The target is the WYL domain-containing protein from Metasolibacillus.

Target sequence: MCQGFTALFCFYCTIFIFRPDNKIKIEIHCQERGLNMLKNHLWDSVTISPINDNMYLFEAYVNEKDLNFISSLLSKMGKHIKVVSPKPLIQRLINELEEISAMYQNS

Starting binder sequence: SEAEKFRKRQEASRQREQLRPEPIALFKLLVRKREEKGGPLSEEEIKEIFEDMKRRLRPLKDRIDDAVDADDFDEAFRAIADMRNEIERIKAQ

Predicted starting complex, target first:
């Protein structure tokens, strides 16, 4: 191939110009109402796929720095969504729900 | 506001992804222009083109990276725009 060295340096261009991506993929199961709630926010690289007649898989990419905010945002959507990945986001949601539950159990 | 940081970080990520193919396209163009003048290039000549392009773009790359690291997304947007403009300027040479 006449592009052997050119292809190698194209690869080096990618490494030089852009640092490795540290985005995290999130995956959420939802019905139509949950999907509409999710669409009200700006997400990177959104993919929406039907799972069945009434369920969708919502996929997006986020920066790890935003996980606390994203956990808070998603918790407000309540039962209209179910986060299925990644585990750190799921654990943050569980912790928030446990804290909320504890508030009411103390009264 | 955390909501505004989220929106701007997502937008900066989108702009960086849109920018990603431009330096590669510039490098390929520079190689092609040199080949049109003097025929097939040696590995060393291709390396020289790459290193020159890298030298020209490094200050802008560093500006983008530093702005993102500092969560200064308005500066990141400016630096990305400046990178695009510099790439177009080099193409026009």
């Amino acid at each position: 191939m006449c592009q052997g060295f050119t292809a190698l340096f194209c690869f080096y261009c990618t490494i030089f110009i852009f640092r490795p991506d540290n985005k995290i993929k999130i995956e959420i199961h939802c019905q139509e109402r949950g999907l509409n709630m999710l669409k009200n926010h700006l997400w990177d690289s959104v993919t929406i796929s039907p799972i069945n007649d009434n369920m969708y898989l919502f996929e997006a990419y986020v920066n790890e720095k935003d996980l606390n905010f994203i956990s808070s945002l998603l918790s407000k959507m309540g039962k209209h969504i179910k986060v299925v990945s990644p585990k750190p986001l799921i654990q943050r949601l569980i912790n928030e729900l446990e804290e909320i539950s504890a508030m009411y159990q103390n009264s | 506001s955390e909501a505004e940081k989220f929106r701007k970080r997502q937008e900066a990520s989108r702009q960086r992804e849109q920018l990603r193919p431009e330096p590669i396209a510039l490098f390929k163009l520079l190689v092609r222009k040199r080949e049109e003048k003097g025929g097939p290039l040696s590995e060393e000549e291709i390396k020289e083109i790459f290193e020159d392009m890298k030298r020209r773009l490094r200050p802008l790359k560093d500006r983008i990276d530093d702005a993102v690291d500092a969560d200064d997304f308005d500066e990141a947007f400016r630096a990305i725009a400046d990178m695009r403009n510099e790439i177009e300027r080099i193409k026009a040479q």

Nothing here is measured in a lab: the structures are computed, and each effect is judged from a prediction of the interface.

## Design 1: D71E

The first replacement, D71E, lengthens a binder loop residue that forms a salt bridge with the target's K65. Predicted affinity is essentially unchanged, so the starting binder remains the baseline, the best design so far. E71 only grazes K65, which suggests that this salt bridge contributes little.

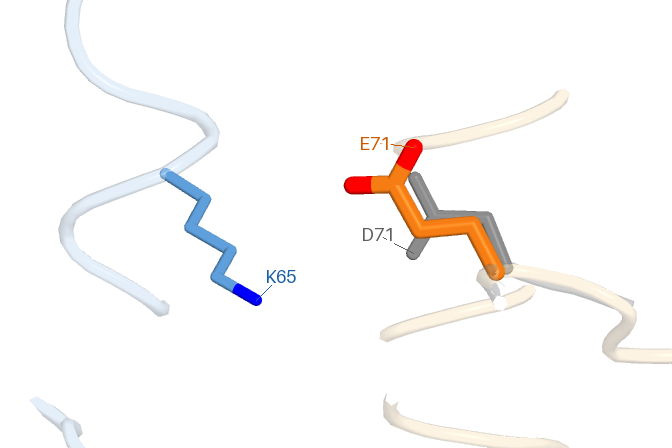
D71E beside the target's K65, with the old side chain in gray, the new one in orange and target residues in blue, as in all close-ups. Each close-up shows one of several predicted models, with close polar atoms joined by dashes; the text counts only contacts that most of the models share.

## Design 2: R7I and P23A

Both replacements sit in the binder's first helix, where R7 rests against the target's L42 and P23 against its I17. The predicted effect is neutral, and neither is kept. I7 and A23 touch the same partners as before, so modest nonpolar contact may be enough at both spots. Nearby, the binder's Q10 moves its hydrogen bonding from the backbone of target Y61 to that of L42 and D44.

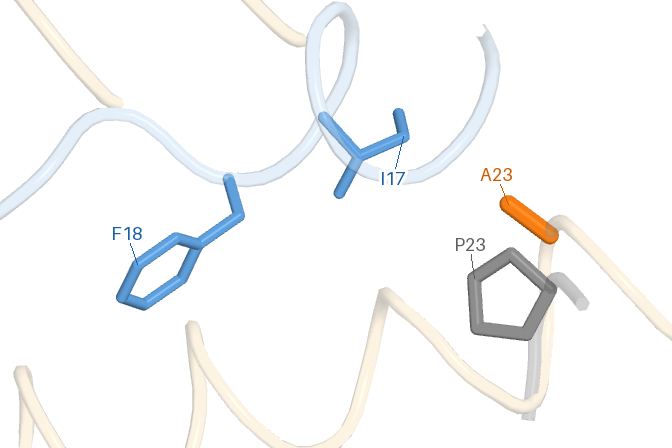
P23A with the target's I17 and F18.

## Design 3: L19I

L19, also in the first helix, just brushes the target's F18. With L19I, the design comes out level in the prediction, and leucine stays. Isoleucine does settle against the F18 ring, but that extra contact is apparently too minor to matter.

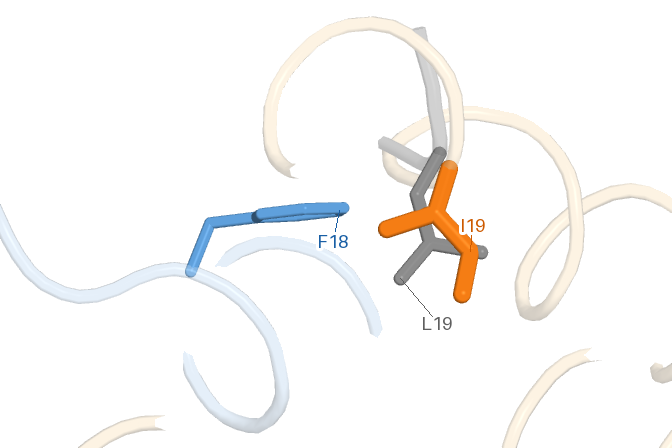
L19I next to the target's F18.

## Design 4: R20Q and F27L

In the first helix, R20 lies against the target's F18, while F27 covers T6, F9, C10 and C13 on a target helix. R20Q and F27L together come out ahead in the prediction, and this becomes the baseline.

Q20 now touches target I17, and L27 keeps F9, C10 and C13 while letting go of T6. The binder's E17 also gains a salt bridge with target K23, though it sits near the like-charged D44. Removing a charge beside a greasy patch may help, as may a smaller side chain against the helix, but the two effects cannot be separated here.

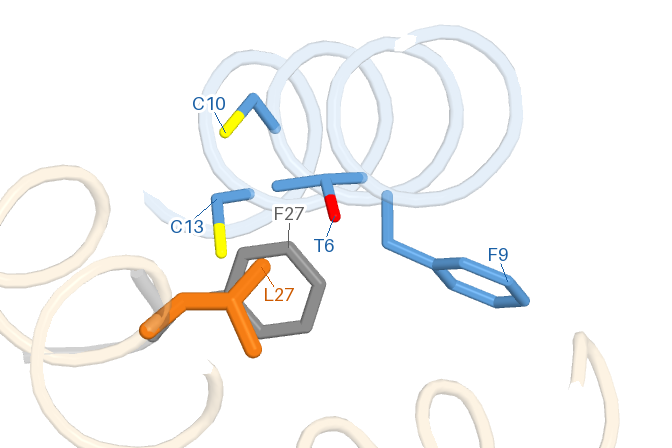
F27L against the target's T6, F9, C10 and C13.

## Design 5: R16Q and D71Q

These replacements remove two charges. R16, in the first helix, touches the target's R19 despite their like charges, and the loop residue D71 pairs with target K65. The predicted effect is negative, and both are dropped.

Q16 only skims target F18 and P20, and Q71 has no stable partner. The binder shifts, and its P23 and I24 lose their contacts with target I17 and C10. Since design 1 gave up the K65 bridge at no clear cost, R16Q or the shift may matter more, though neither is tested alone.

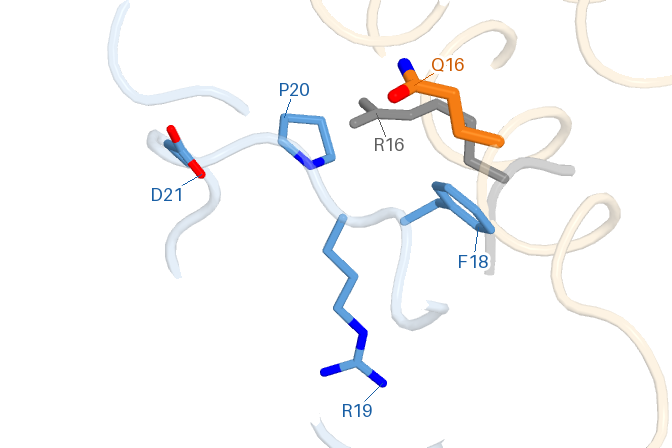
R16Q with the target's F18, R19, P20 and D21.

## Design 6: L27F and D65E

L27F restores phenylalanine where leucine touches the target's F9, C10 and C13. D65E lengthens a second-helix residue that lies against target R19 and forms a salt bridge with it. Predicted affinity is lower, so the baseline holds.

F27 regains target T6 and E65 keeps the bridge, while the binder's R16 and M83 lose their packing with R19 and I17. The result fits a preference for leucine at 27, but the longer acid at 65 could equally be responsible.

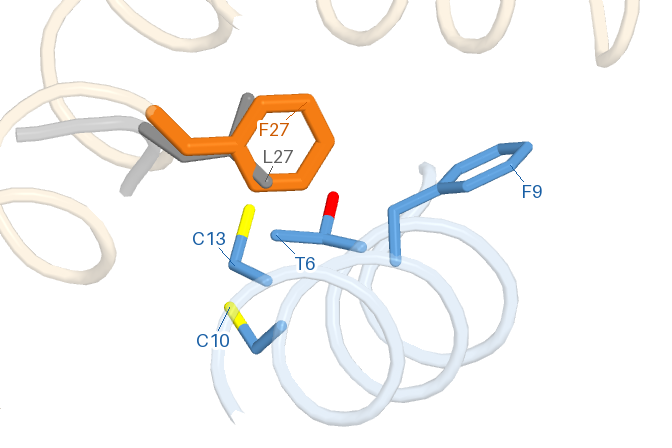
L27F among the target's T6, F9, C10 and C13.

## Design 7: D65K

D65K reverses the charge of the binder residue paired with the target's R19. It comes out behind in the prediction and is discarded. K65 on the binder finds no lasting contact, and the binder's R16 and Q20 lose touch with target R19 and I17. The likely cause is that an attraction to arginine has become a repulsion.

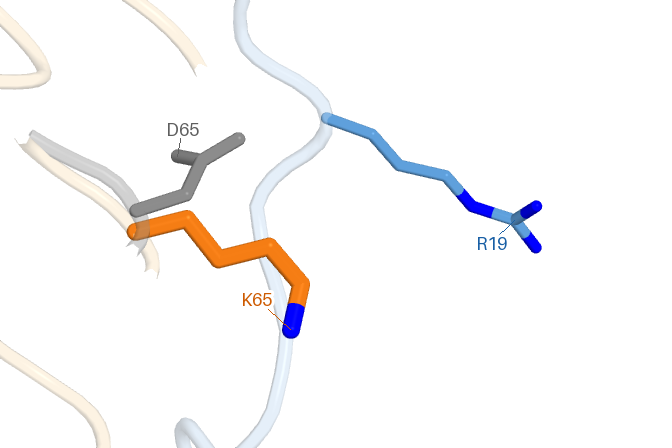
D65K near the target's R19.

## Design 8: Q10R

The first helix's Q10 hydrogen-bonds to the backbone of the target's Y61. Q10R makes no real difference to predicted affinity and is not carried forward. Arginine lies along target L42 and D44, bonds to the W43 backbone and forms a salt bridge with D44. These gains may merely offset the lost bond and the cost of pinning down a long, flexible side chain.

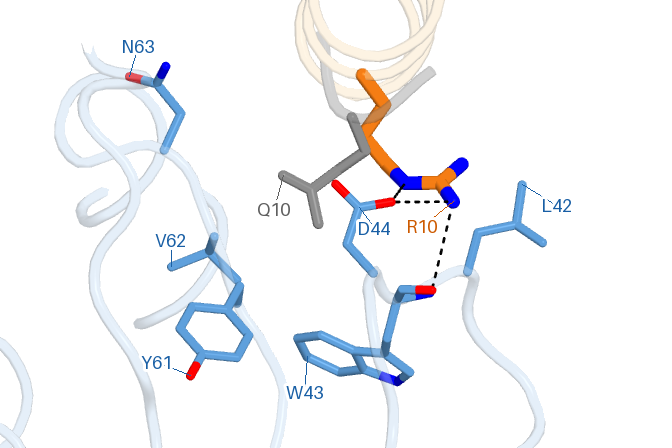
Q10R with the target's L42, W43, D44, Y61, V62 and N63.

## Design 9: D71E and M83R

D71E again alters the loop's partner for target K65, this time alongside M83R in the third helix, where methionine touches target I17. The pair has a negative predicted effect and is set aside.

E71 hardly reaches K65, while R83 meets target F18 and hydrogen-bonds to the I15 backbone. The pose moves, separating the binder's R16 from R19 and Q20 from I17. D71E was neutral on the earlier baseline, so suspicion falls on the new charge in a hydrophobic patch, without proof.

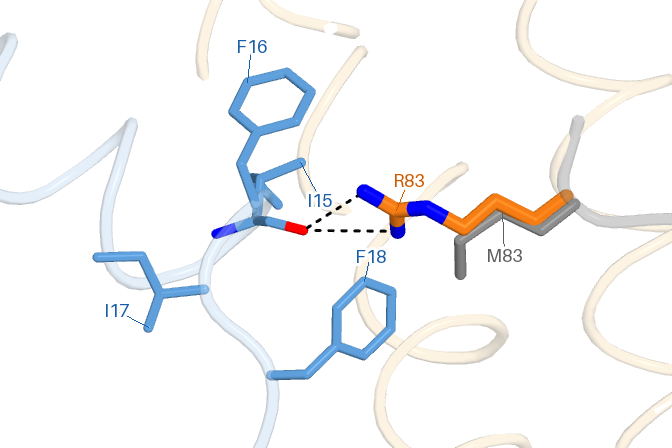
M83R beside the target's I15, F16, I17 and F18.

## Design 10: D65W

D65W puts a large aromatic ring in place of the aspartate that pairs with the target's R19. In the prediction it comes out behind, and D65 stays. Tryptophan still lies against R19 but cannot form the salt bridge. Together with design 7, this suggests that the position needs a negative charge, and design 6 leaves open whether length matters too.

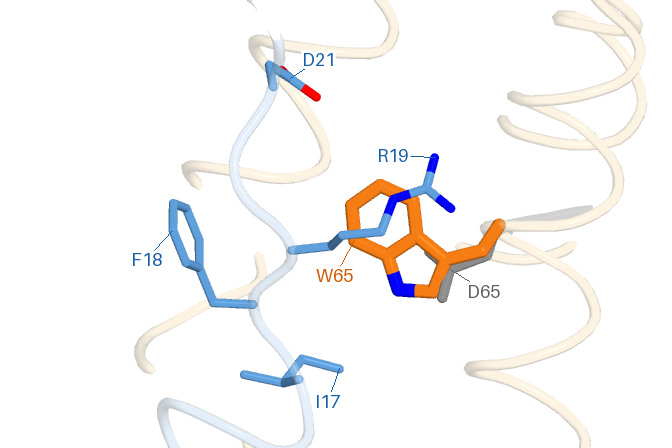
D65W with the target's I17, F18, R19 and D21.

## Design 11: E2A

At the start of the first helix, E2 leans on the target's F69. Predicted affinity holds steady with E2A, and the baseline is unchanged. Alanine still touches F69, so the contact probably needs little of glutamate's length or charge.

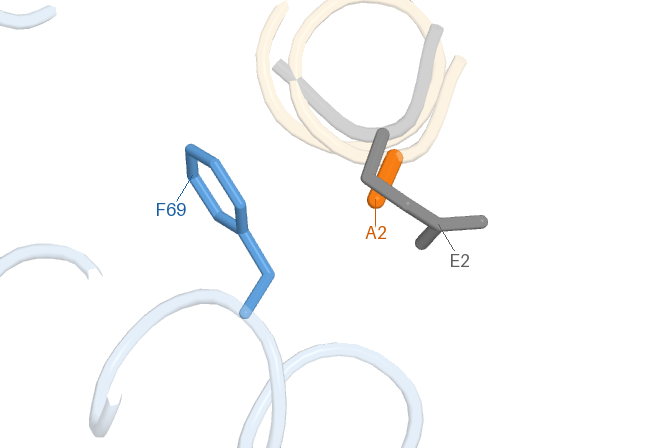
E2A next to the target's F69.

## Design 12: F6E and L27K

Two hydrophobic residues of the first helix become charged. F6 nestles among the target's W43, D66, F69 and I70, and L27 covers its F9, C10 and C13. Predicted affinity is far lower, and the design is rejected.

No reliable binding pose emerges, so there are no new contacts to read. Burying a charge against nonpolar groups is costly, and E6 would also face the target's acidic D66. Either replacement, or both, could account for the collapse.

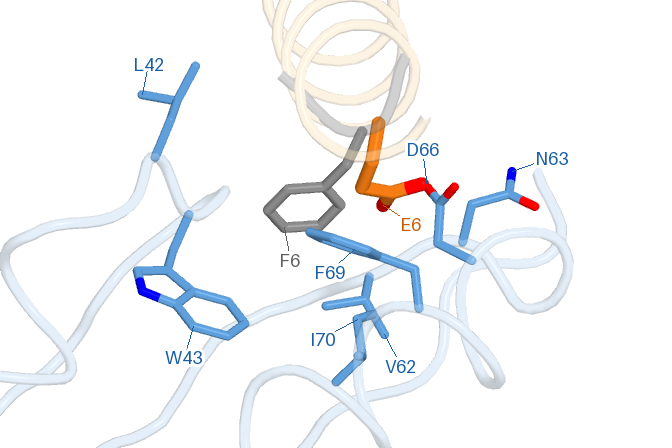
F6E, with the variant laid onto the earlier design's pose, among the target's L42, W43, V62, N63, D66, F69 and I70.

## Design 13: I46V and L57D

In the second helix, I46V trims a residue touching the target's F5 and F9, and L57D puts an acid where leucine meets target F16. The predicted effect is negative, so neither survives.

V46 touches F5 and L8 instead, and D57 makes no consistent contact. The binder repositions, pulling its I24 and L27 off target C10. Lost hydrophobic coverage is a plausible explanation, though the blame cannot be divided.

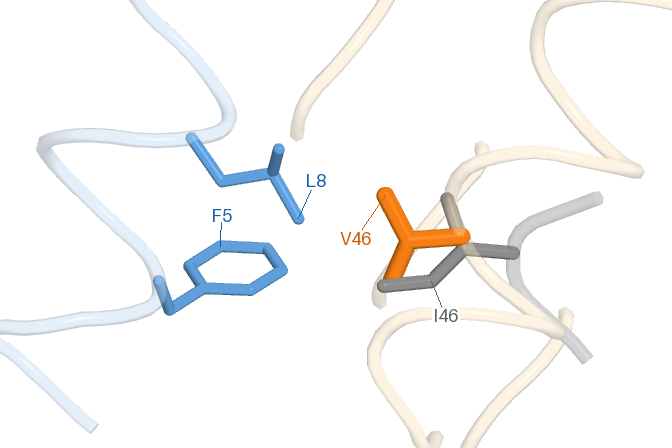
I46V with the target's F5 and L8, the old binder laid onto the new pose.

## Design 14: E43L

E43, in the second helix, lies against the target's F5 and F9. E43L lowers predicted affinity, and glutamate is retained. Leucine looks like a natural match for two aromatic rings and touches both, while the only contact lost is the distant one between binder R16 and target R19. The contacts do not explain this result.

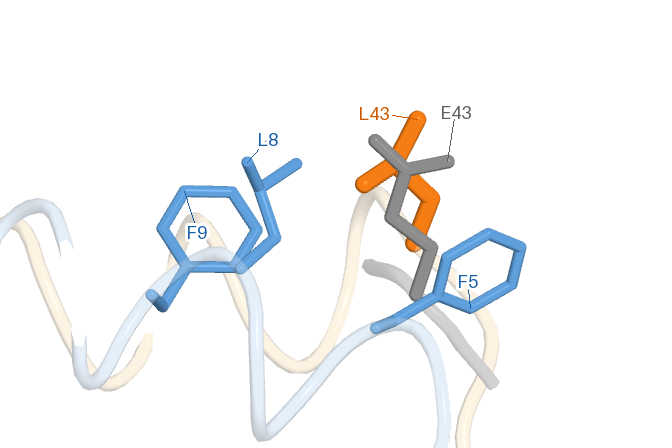
E43L beside the target's F5, L8 and F9.

## Design 15: D69E

The second helix's D69 forms another salt bridge with the target's R19. Lengthened by D69E, the binder comes out behind in the prediction, and the baseline stands. E69 loses R19 and only just reaches target K65. In this setting the shorter acid seems better placed, although the charge is identical.

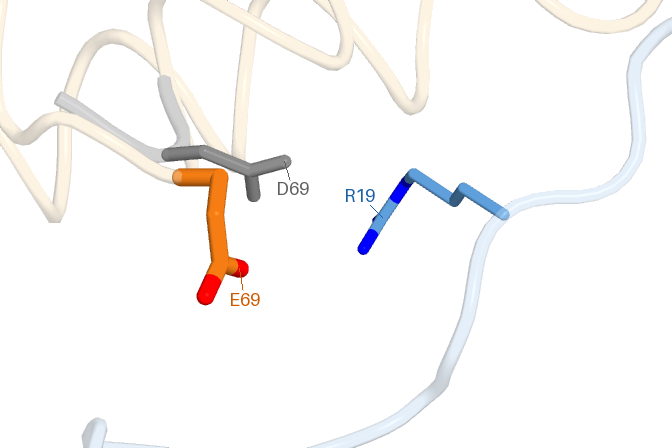
D69E near the target's R19.

## Design 16: A3E

A3, early in the first helix, touches the target's F69. The predicted effect of A3E is negligible, and it is not adopted. Glutamate keeps the F69 contact, with small gains and losses elsewhere. Like position 2, this spot appears to accept either alanine or glutamate.

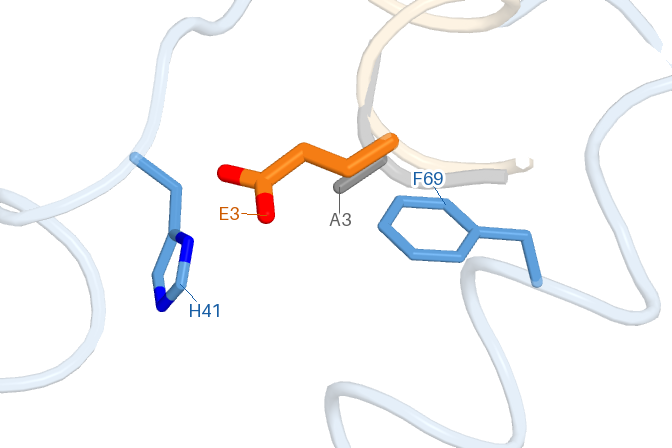
A3E with the target's H41 and F69.

## Design 17: F50Y and M83W

F50 in the second helix contacts the target's F9, Y12 and C13, and M83 in the third touches its I17. F50Y with M83W ties the baseline in the prediction, and neither is kept.

The pose changes, putting Y50 against target Y12 and I15, and W83 against F16 and F18. This broad hydrophobic surface may accept several arrangements of bulky side chains about equally well.

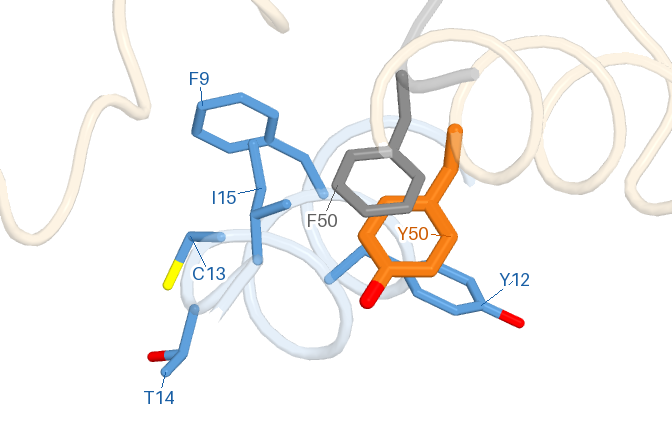
F50Y with the target's F9, Y12, C13, T14 and I15.

## Design 18: I24Q

I24 in the first helix sits against the target's C10 and T14. With I24Q, predicted affinity is higher, giving a new baseline.

Q24 lies across target F9, C10 and C13. The binder's Q20 gains a hydrogen bond to the F16 backbone, and its R16 and L19 settle on F18, with R16 leaving the like-charged R19. Glutamine is longer than isoleucine and unbranched near the backbone, which may let the helix seat better despite the added polarity.

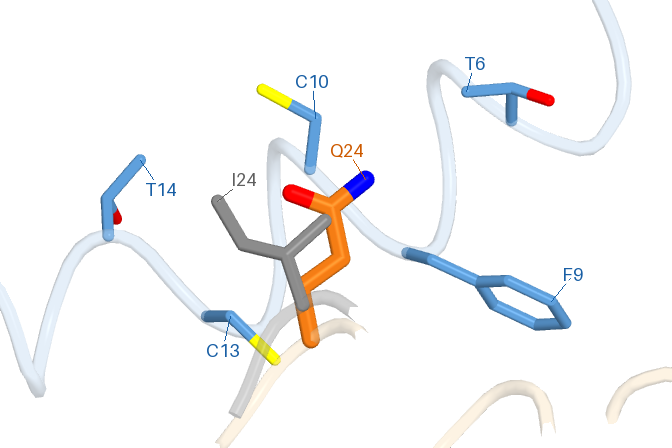
I24Q against the target's T6, F9, C10, C13 and T14.

## Design 19: D69E

D69E returns on the baseline containing Q24, where the binder's D69 still pairs with target R19. This time predicted affinity is about the same, and aspartate stays. E69 again gives up the bridge, but forms a backbone hydrogen bond with target K65, while the binder's D65 gains one with R19. These may make up for the loss, suggesting that a replacement's cost depends on the surrounding design.

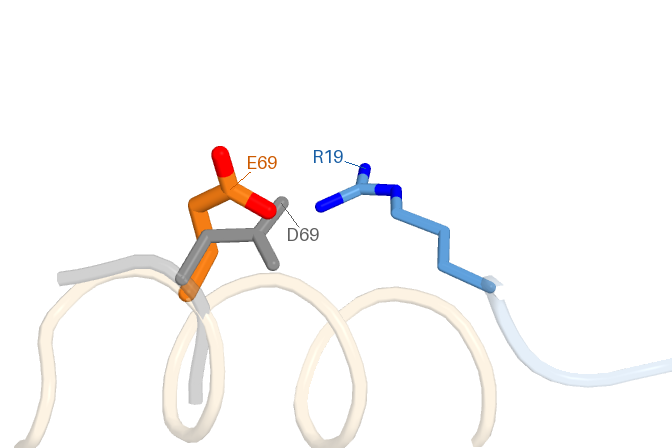
D69E and the target's R19.

## What this target wants

The best binder overall is design 18, which carries R20Q, I24Q and F27L and comes out far ahead of the start in the prediction, with a confidently modelled interface.

Final binder sequence: SEAEKFRKRQEASRQREQLQPEPQALLKLLVRKREEKGGPLSEEEIKEIFEDMKRRLRPLKDRIDDAVDADDFDEAFRAIADMRNEIERIKAQ

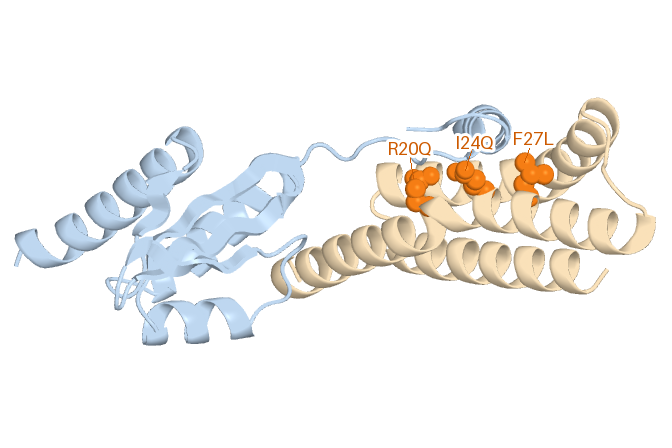
The final complex, with the target in pale blue, the binder in pale orange and side chains that differ from the start as orange spheres.

The predictions favor hydrophobic cover over two regions. Binder F6 fills the site formed by target L42, W43, D66, F69 and I70. Binder L27, I46, F50 and L57 spread over the helix bearing target F5, F9, Y12, C13, I15 and F16. Designs that put charges at 6 and 27, or at 57, fare worse, though each involves paired replacements.

Beside that cover, the predictions favor glutamine at binder position 24, the only improvement isolated by a single replacement. Glutamine at 20, which arrived with L27, hydrogen-bonds to the backbone of target F16 and F18.

Around target R19, they favor acids. Aspartate is the best residue tried at binder position 65, where lysine and tryptophan both lower predicted affinity. In the final model it touches R19 and bonds to its backbone, while binder D66 and D69 supply the salt bridges. Glutamate at 69 is at best neutral.

Binder positions 2, 3, 7, 10, 19, 23 and 71 tolerate at least one replacement without a predicted gain. The things to avoid are charge on the hydrophobic anchors, loss of the acid at 65, and the assumption that greasier is always better, since the predictions prefer Q24 to isoleucine and E43 to leucine.